The target is a bacterial GTP cyclohydrolase 1, the enzyme that begins folate synthesis. The site combines a strand with neighboring helices and loops, and the binder is a nanobody.

Target sequence: MTRTPQPSNFPEGPMPDSHRGETTSGEQNMEQLERAFELLIEGLGLDRSDSHLQDTPRRAAEAWAKELCAGLNGPQFRLTTFPVESEADSSMVALQQIPVKSICAHHLLPILGWATVAYVPNGQLCGLSKLSRVVDHFARRPQVQERLTNQIADFLQTGLHPQGVAVQVKASHMCMELRGVNHTGLMTTSTLRGVFLEDTTLREEFMQLANNGK

Starting nanobody: QVQLQESGGGLVQAGGSLRLSCTTSGRTSSIYELSWFRQAPGEEREFVGAIIPKYGATDYADSVKGRFTISRDNAKNTFYLQMNSLKTEDTAVYYCAAFVLVSSSYAVFFIYWGQGTQVTVSS

Folding the sequences together gives this model.
Amino acid sequence: MTRTPQPSNFPEGPMPDSHRGETTSGEQNMEQLERAFELLIEGLGLDRSDSHLQDTPRRAAEAWAKELCAGLNGPQFRLTTFPVESEADSSMVALQQIPVKSICAHHLLPILGWATVAYVPNGQLCGLSKLSRVVDHFARRPQVQERLTNQIADFLQTGLHPQGVAVQVKASHMCMELRGVNHTGLMTTSTLRGVFLEDTTLREEFMQLANNGK
Amino acid sequence: QVQLQESGGGLVQAGGSLRLSCTTSGRTSSIYELSWFRQAPGEEREFVGAIIPKYGATDYADSVKGRFTISRDNAKNTFYLQMNSLKTEDTAVYYCAAFVLVSSSYAVFFIYWGQGTQVTVSS
């Protein structure tokens, strides 16, 4: 009888960590976030008896954990692929106008914009909604826009084994609009892999799509 | 261009069933993938499931797998989300999203969204 070991068959032995702090099923991280926002309000010299600030620590902690940084604690997902009717008419697959909602790692201020994601299949496709979910996964955390762009490309390269990947992100950084120079321009970052580096026509087509999308 | 309209939302008790519809119009033959998303108050929009009719491919979030099914009726240009064994955690606004081919030279796609329909699951 032949049986393949399954990952779930590995016993989860007791961790040799008996000194962990008091833990209540997942609520401990939320308590720390609420306390951080309480301290922020106090540090700014604000009065929590203000009815608009009474629930701010809880509301801010929830928004940060459940929305702004959802990518940090979300379940792992994998790229499910399916075969494509081969080389014929699928030299580049591209999805435009993927929302990017992120936080700048340096000042924790918003980064808002759009991504264009493309790949050239090597016999396999993924669902288009997966492309948008990959962007969200990496965007919803403290980020640097260049790193975000590269992480999306690397994940697709590894999961699809494509002939090439191209990713462009165009976003506004609130730290530039709200601090100092009050700049309103878009920062553009691009990452190209494989055939997008070698085929000038393909690269130009991608850049044209990305610049014409949001 | 493609327009999407969700319908079929409403109030249902836990353990019950509900079927949502996404009626499509415009260049519906260019729809490559139809997906359902949902958003509960104070949370980000989350993936529910998708169908890619050309390849007979479906995919579902783990939280709904086995309970939700996506299907379509080409004669009515309508996609369905059948939701069974509903839980209070399924309470959300449900959106359909269409991924539409916009250039035949390359497989270039654009996302179109519906307006959403409310589903409320009471205990």

All structures and outcomes here are computed, not measured. Residues are numbered sequentially along each chain, not by an antibody scheme. Every mutation is in the nanobody, and each variant is built on and compared with the best design so far.

In CDR3, Ala107 touches target Val93 and forms backbone hydrogen bonds with target Met92 and Ala94. What does Ala107→Leu do?

Prediction: The variant ranks better and is kept. Leucine preserves those contacts and reaches target Asp89, while binder Tyr106 gains contact with target Leu202. The longer side chain probably fills space beside the paired strands.

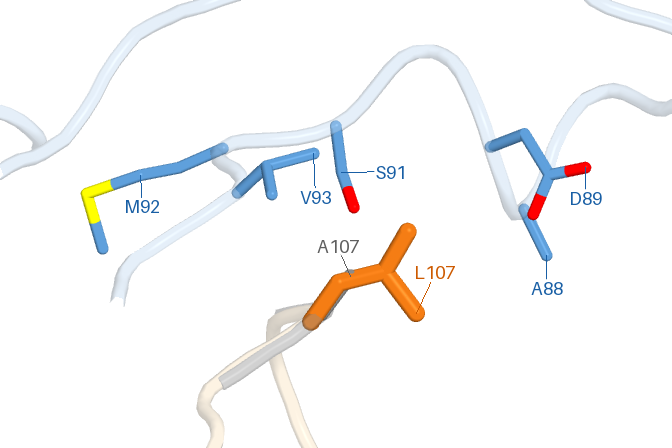
Ala107→Leu, with the old side chain gray, the new one orange, and target residues including Asp89, Met92 and Val93 blue. The close-ups each come from a single predicted structure, whose polar contacts are dashed; the discussion ignores those that don't recur across predictions.

Tyr32 in CDR1 rests against target Leu128. How does Tyr32→Trp fare?

Prediction: The ranking is about the same, so tyrosine stays. Tryptophan meets the same leucine, and its larger ring finds no new partner.

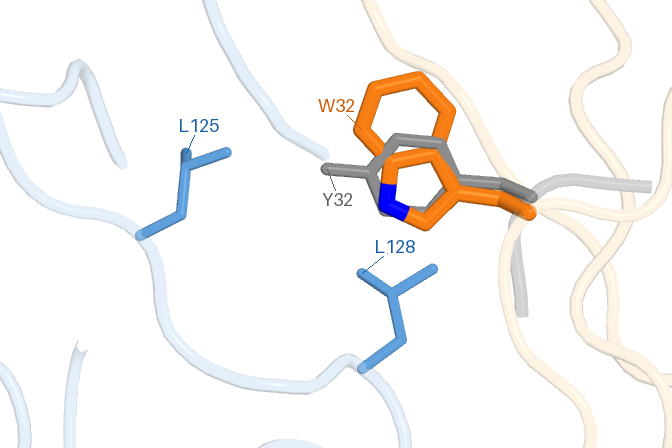
Tyr32→Trp beside target Leu125 and Leu128.

Phe110 in CDR3 now lies against target Gln96. What follows from Phe110→Gln?

Prediction: Predicted binding is stronger, and Gln110 is carried forward. It hydrogen-bonds to target Gln96 and touches Gln97, suggesting that an amide suits these polar neighbors better than a nonpolar ring. The gain comes even though binder Lys54 loses its salt bridge to target Asp89, and binder Tyr55 its contacts with target Glu85 and Asp89.

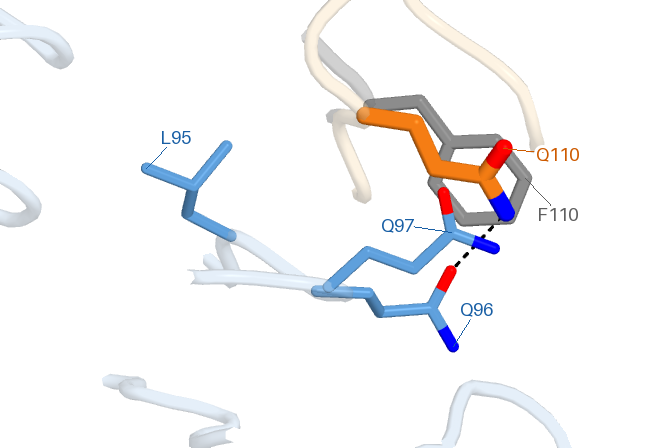
Phe110→Gln with target Leu95, Gln96 and Gln97.

Ser30 in CDR1 has no lasting contact with the target. Does Ser30→Leu matter?

Prediction: Predicted binding is essentially unchanged, and serine remains. Leucine also finds no partner, probably because the position lies too far from the target.

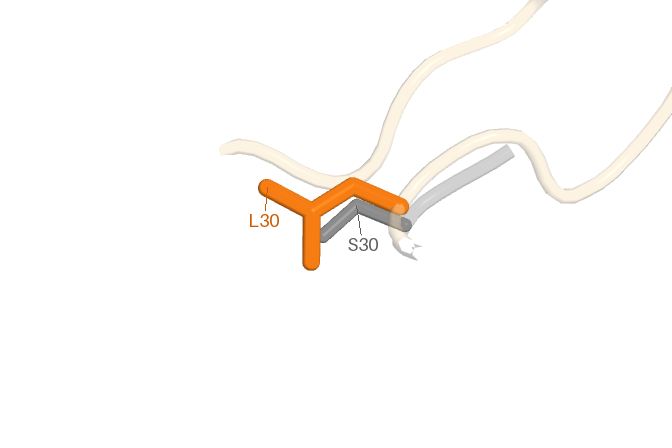
Ser30→Leu, with no target residue near enough to draw.

Tyr106 in CDR3 sits against target Met92, Leu202 and Glu205. What happens when Tyr106→Phe removes its hydroxyl?

Prediction: The variant ranks about level and is set aside. Phenylalanine keeps the Met92 and Glu205 contacts but not Leu202, so the hydroxyl appears to contribute little.

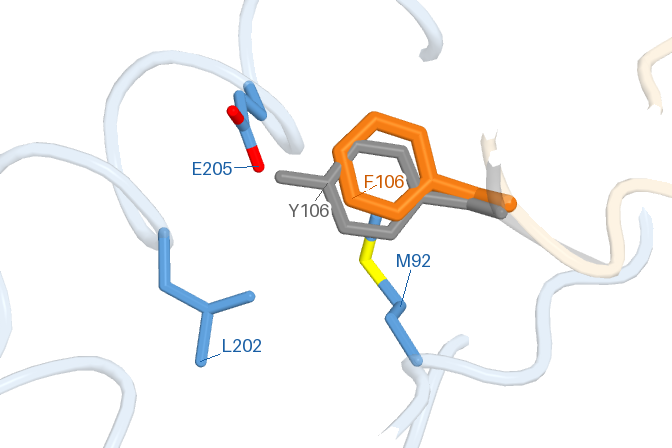
Tyr106→Phe among target Met92, Leu202 and Glu205.

Tyr32 touches target Leu128, while Ser105 in CDR3 has no consistent partner. What comes of Tyr32→Trp + Ser105→Arg?

Prediction: The pair ranks better, and both mutations are kept. Trp32 still meets Leu128, and Arg105 forms a salt bridge with target Glu205. Since Tyr32→Trp alone was neutral in an earlier design, position 105 is the likelier source of the gain, though a joint effect is possible.

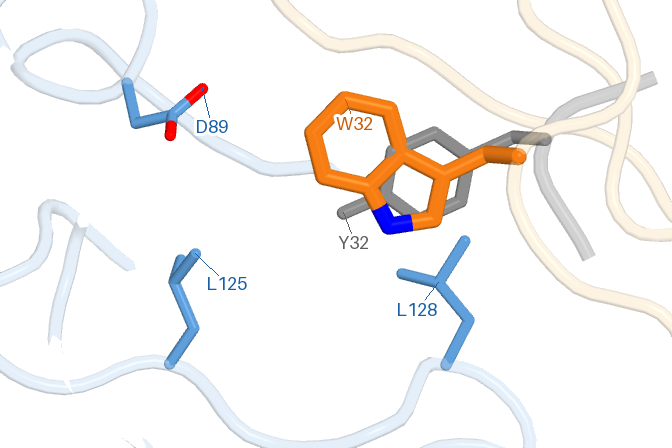
Tyr32→Trp with target Asp89, Leu125 and Leu128.

Phe109 in CDR3 contacts target Val93 and Leu128, and its backbone hydrogen-bonds to that of target Ala94 and Gln96. How does Phe109→Leu compare?

Prediction: Predicted binding is weaker, so phenylalanine stays. Leucine retains the backbone bonds and Leu128 but loses Val93. The ring seems better able to span the hydrophobic surface between strand and helix.

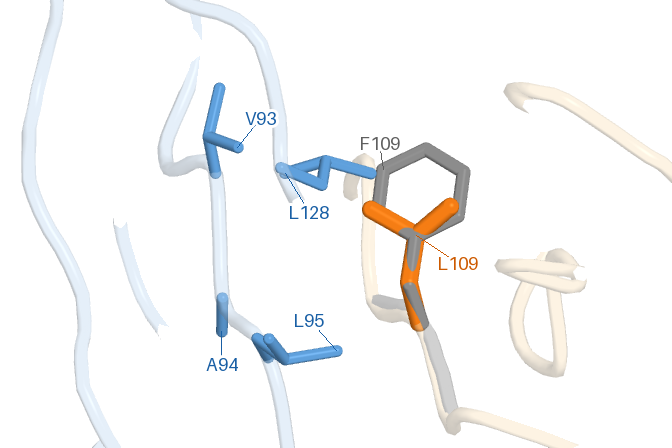
Phe109→Leu near target Val93, Ala94, Leu95 and Leu128.

What if Phe109→Val replaces the same ring between target Val93 and Leu128?

Prediction: This variant ranks far worse and is dropped. Valine keeps only Leu128, the backbone bonds at this position disappear, and the nanobody shifts. Its framework Glu44 leaves target Lys66 and Ala70 and approaches the like-charged target Glu67. A still shorter side chain probably cannot hold this part of CDR3 in place.

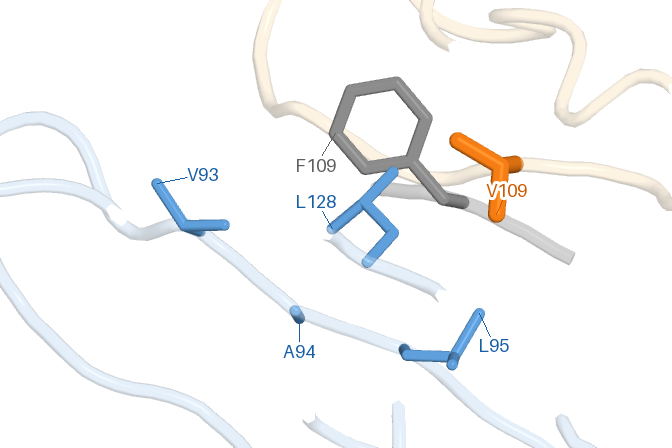
Phe109→Val near target Val93, Ala94, Leu95 and Leu128.

Phe99 in CDR3 nestles among target Leu95, Leu128 and Ser129. What is the effect of Phe99→Trp?

Prediction: Predicted binding is far weaker, and the mutation is discarded. Tryptophan touches the same residues, but the nanobody moves: its Glu44 loses target Lys66 and Ala70, and its Ala57 meets target Phe82. The double ring may be too bulky to fit without displacing the binder.

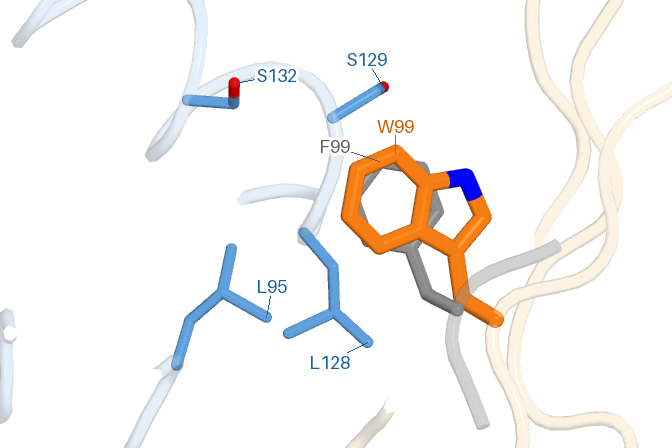
Phe99→Trp with target Leu95, Leu128, Ser129 and Ser132.

Phe99→Tyr adds a hydroxyl to the ring facing target Leu95, Leu128 and Ser129. Where does it rank?

Prediction: It ranks about the same, and Phe99 remains. Tyrosine keeps those contacts and adds a hydrogen bond to target Ser132. That bond may only repay the cost of taking the hydroxyl out of water.

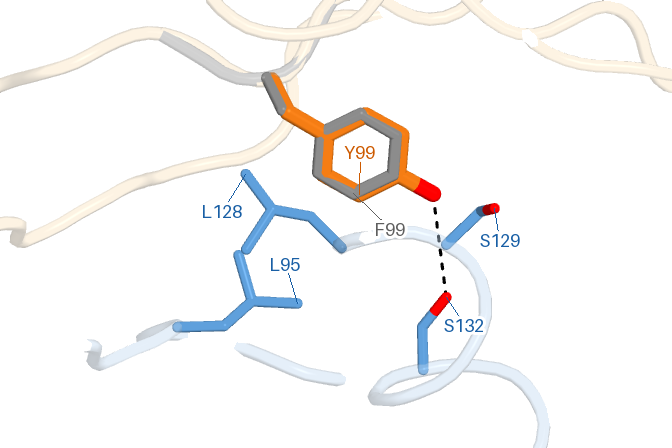
Phe99→Tyr with target Leu95, Leu128, Ser129 and Ser132.

Arg105 forms a salt bridge with target Glu205. What does Arg105→Leu change?

Prediction: Predicted binding holds about steady, and arginine is retained. Leucine makes no lasting target contact, so the salt bridge looks dispensable. The contacts therefore do not explain the earlier gain from Tyr32→Trp + Ser105→Arg.

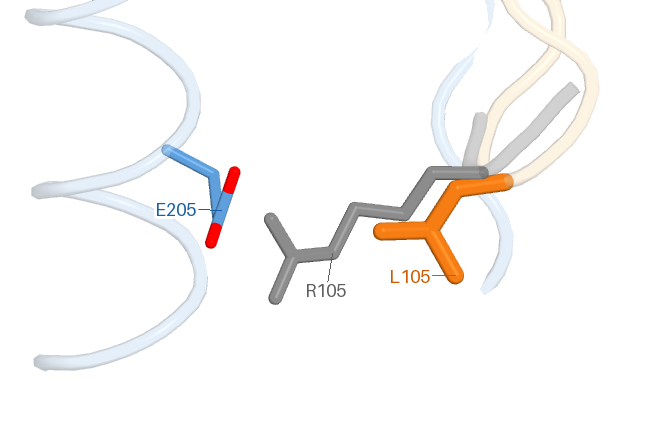
Arg105→Leu beside target Glu205.

Val108 in CDR3 touches target Gln96 and Leu209. How does Val108→Leu perform?

Prediction: It ranks worse, so valine stays. Leucine keeps both partners and adds target Ala94. Nearby, binder Tyr106 gains target Leu209, and target Leu95 trades binder Ile111 for Phe109. The contacts give no clear cause, although valine's β-branched shape may better suit an extended strand.

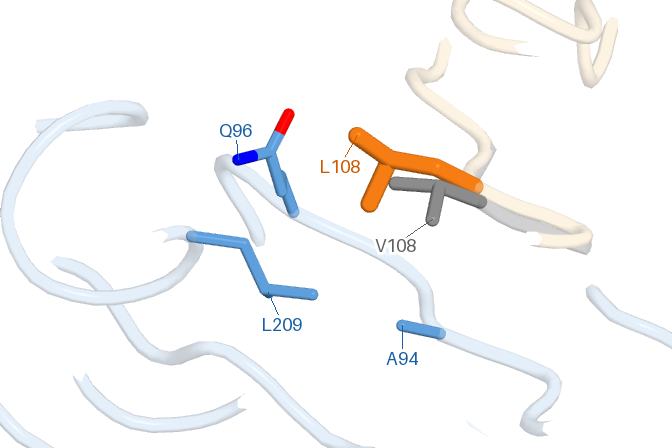
Val108→Leu with target Ala94, Gln96 and Leu209.

Glu33 in CDR1 lies against target Gly127 and Leu128, hydrogen-bonding to the backbone of target Leu128 and Ser129 and to the serine's side chain. Asp59 in CDR2 forms a salt bridge with target Lys130. What results from Glu33→Ile + Asp59→Glu?

Prediction: The pair ranks far worse, and neither mutation is kept. The nanobody can no longer be placed reliably on the target. Isoleucine cannot make glutamate's side-chain hydrogen bonds, which is a plausible cause, but neither mutation is tested alone.

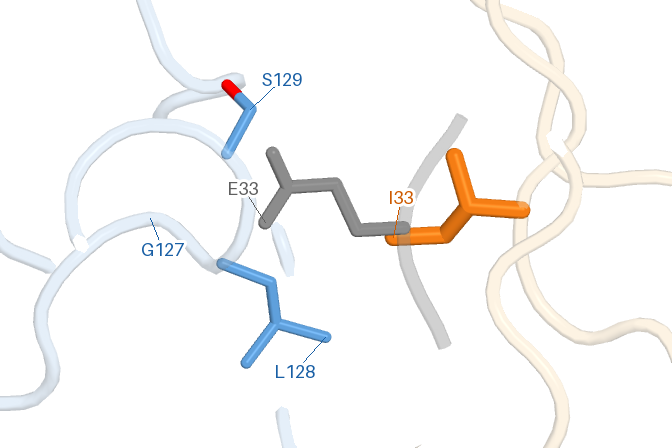
Glu33→Ile beside target Gly127, Leu128 and Ser129.

Phe99→Ile puts a branched aliphatic side chain where the ring meets target Leu95, Leu128 and Ser129. What happens?

Prediction: Predicted binding is much weaker, and phenylalanine stays. Isoleucine touches Leu128 and Ser129 but misses Leu95, while binder Phe47 loses target Ser129. Isoleucine probably lacks the ring's reach and flat face.

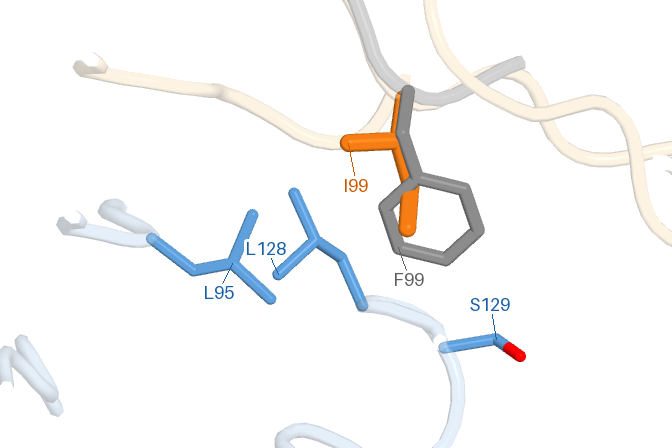
Phe99→Ile with target Leu95, Leu128 and Ser129.

How does Phe99→Leu fare against the same patch of target Leu95, Leu128 and Ser129?

Prediction: It ranks far worse and is not adopted. No dependable bound arrangement emerges, so there are no contacts to interpret. Taken together, the variants at this position suggest a preference for a single six-membered aromatic ring.

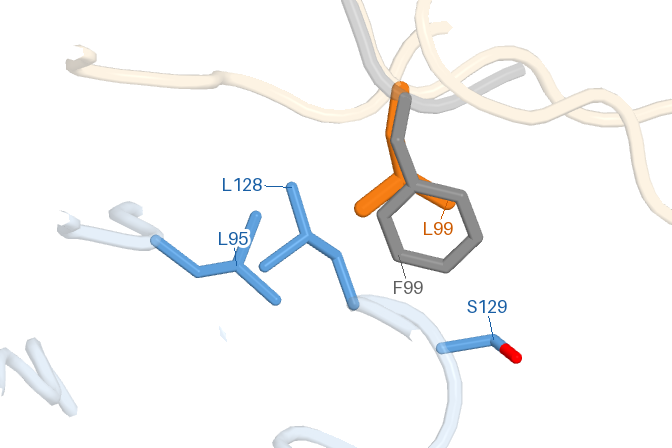
Phe99→Leu with target Leu95, Leu128 and Ser129.

The best design overall carries Tyr32→Trp + Ser105→Arg + Ala107→Leu + Phe110→Gln. It ranks far better than the starting nanobody, and its interface is predicted with confidence.

Final sequence: QVQLQESGGGLVQAGGSLRLSCTTSGRTSSIWELSWFRQAPGEEREFVGAIIPKYGATDYADSVKGRFTISRDNAKNTFYLQMNSLKTEDTAVYYCAAFVLVSSRYLVFQIYWGQGTQVTVSS

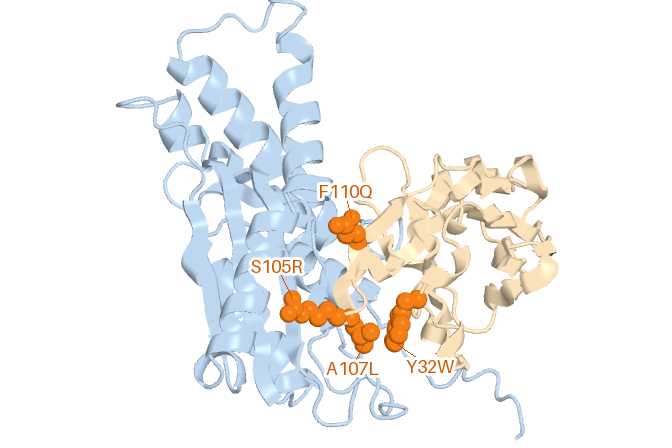
The final complex, with the target pale blue, the nanobody pale orange, and side chains that differ from the start as orange spheres.

The predictions favor a binder whose CDR3 pairs with the target backbone at Met92, Ala94 and Gln96 through binder positions 107 and 109. Along this stretch they prefer leucine to alanine at 107, valine to leucine at 108, phenylalanine to smaller aliphatic residues at 109, and glutamine to phenylalanine at 110. Binder position 99 does best with phenylalanine or tyrosine against target Leu95 and Leu128.

They also favor keeping binder Glu33 and Asp59, the polar partners of the target's Leu128 to Lys130 segment, though their separate importance is unknown. Binder Trp32 and Arg105 help as a pair, yet 105 need not be charged, and positions 30 and 106 tolerate the substitutions tried. The changes to avoid, by these predictions, are tryptophan, isoleucine or leucine at 99, a smaller aliphatic residue at 109, leucine at 108, and Glu33→Ile + Asp59→Glu.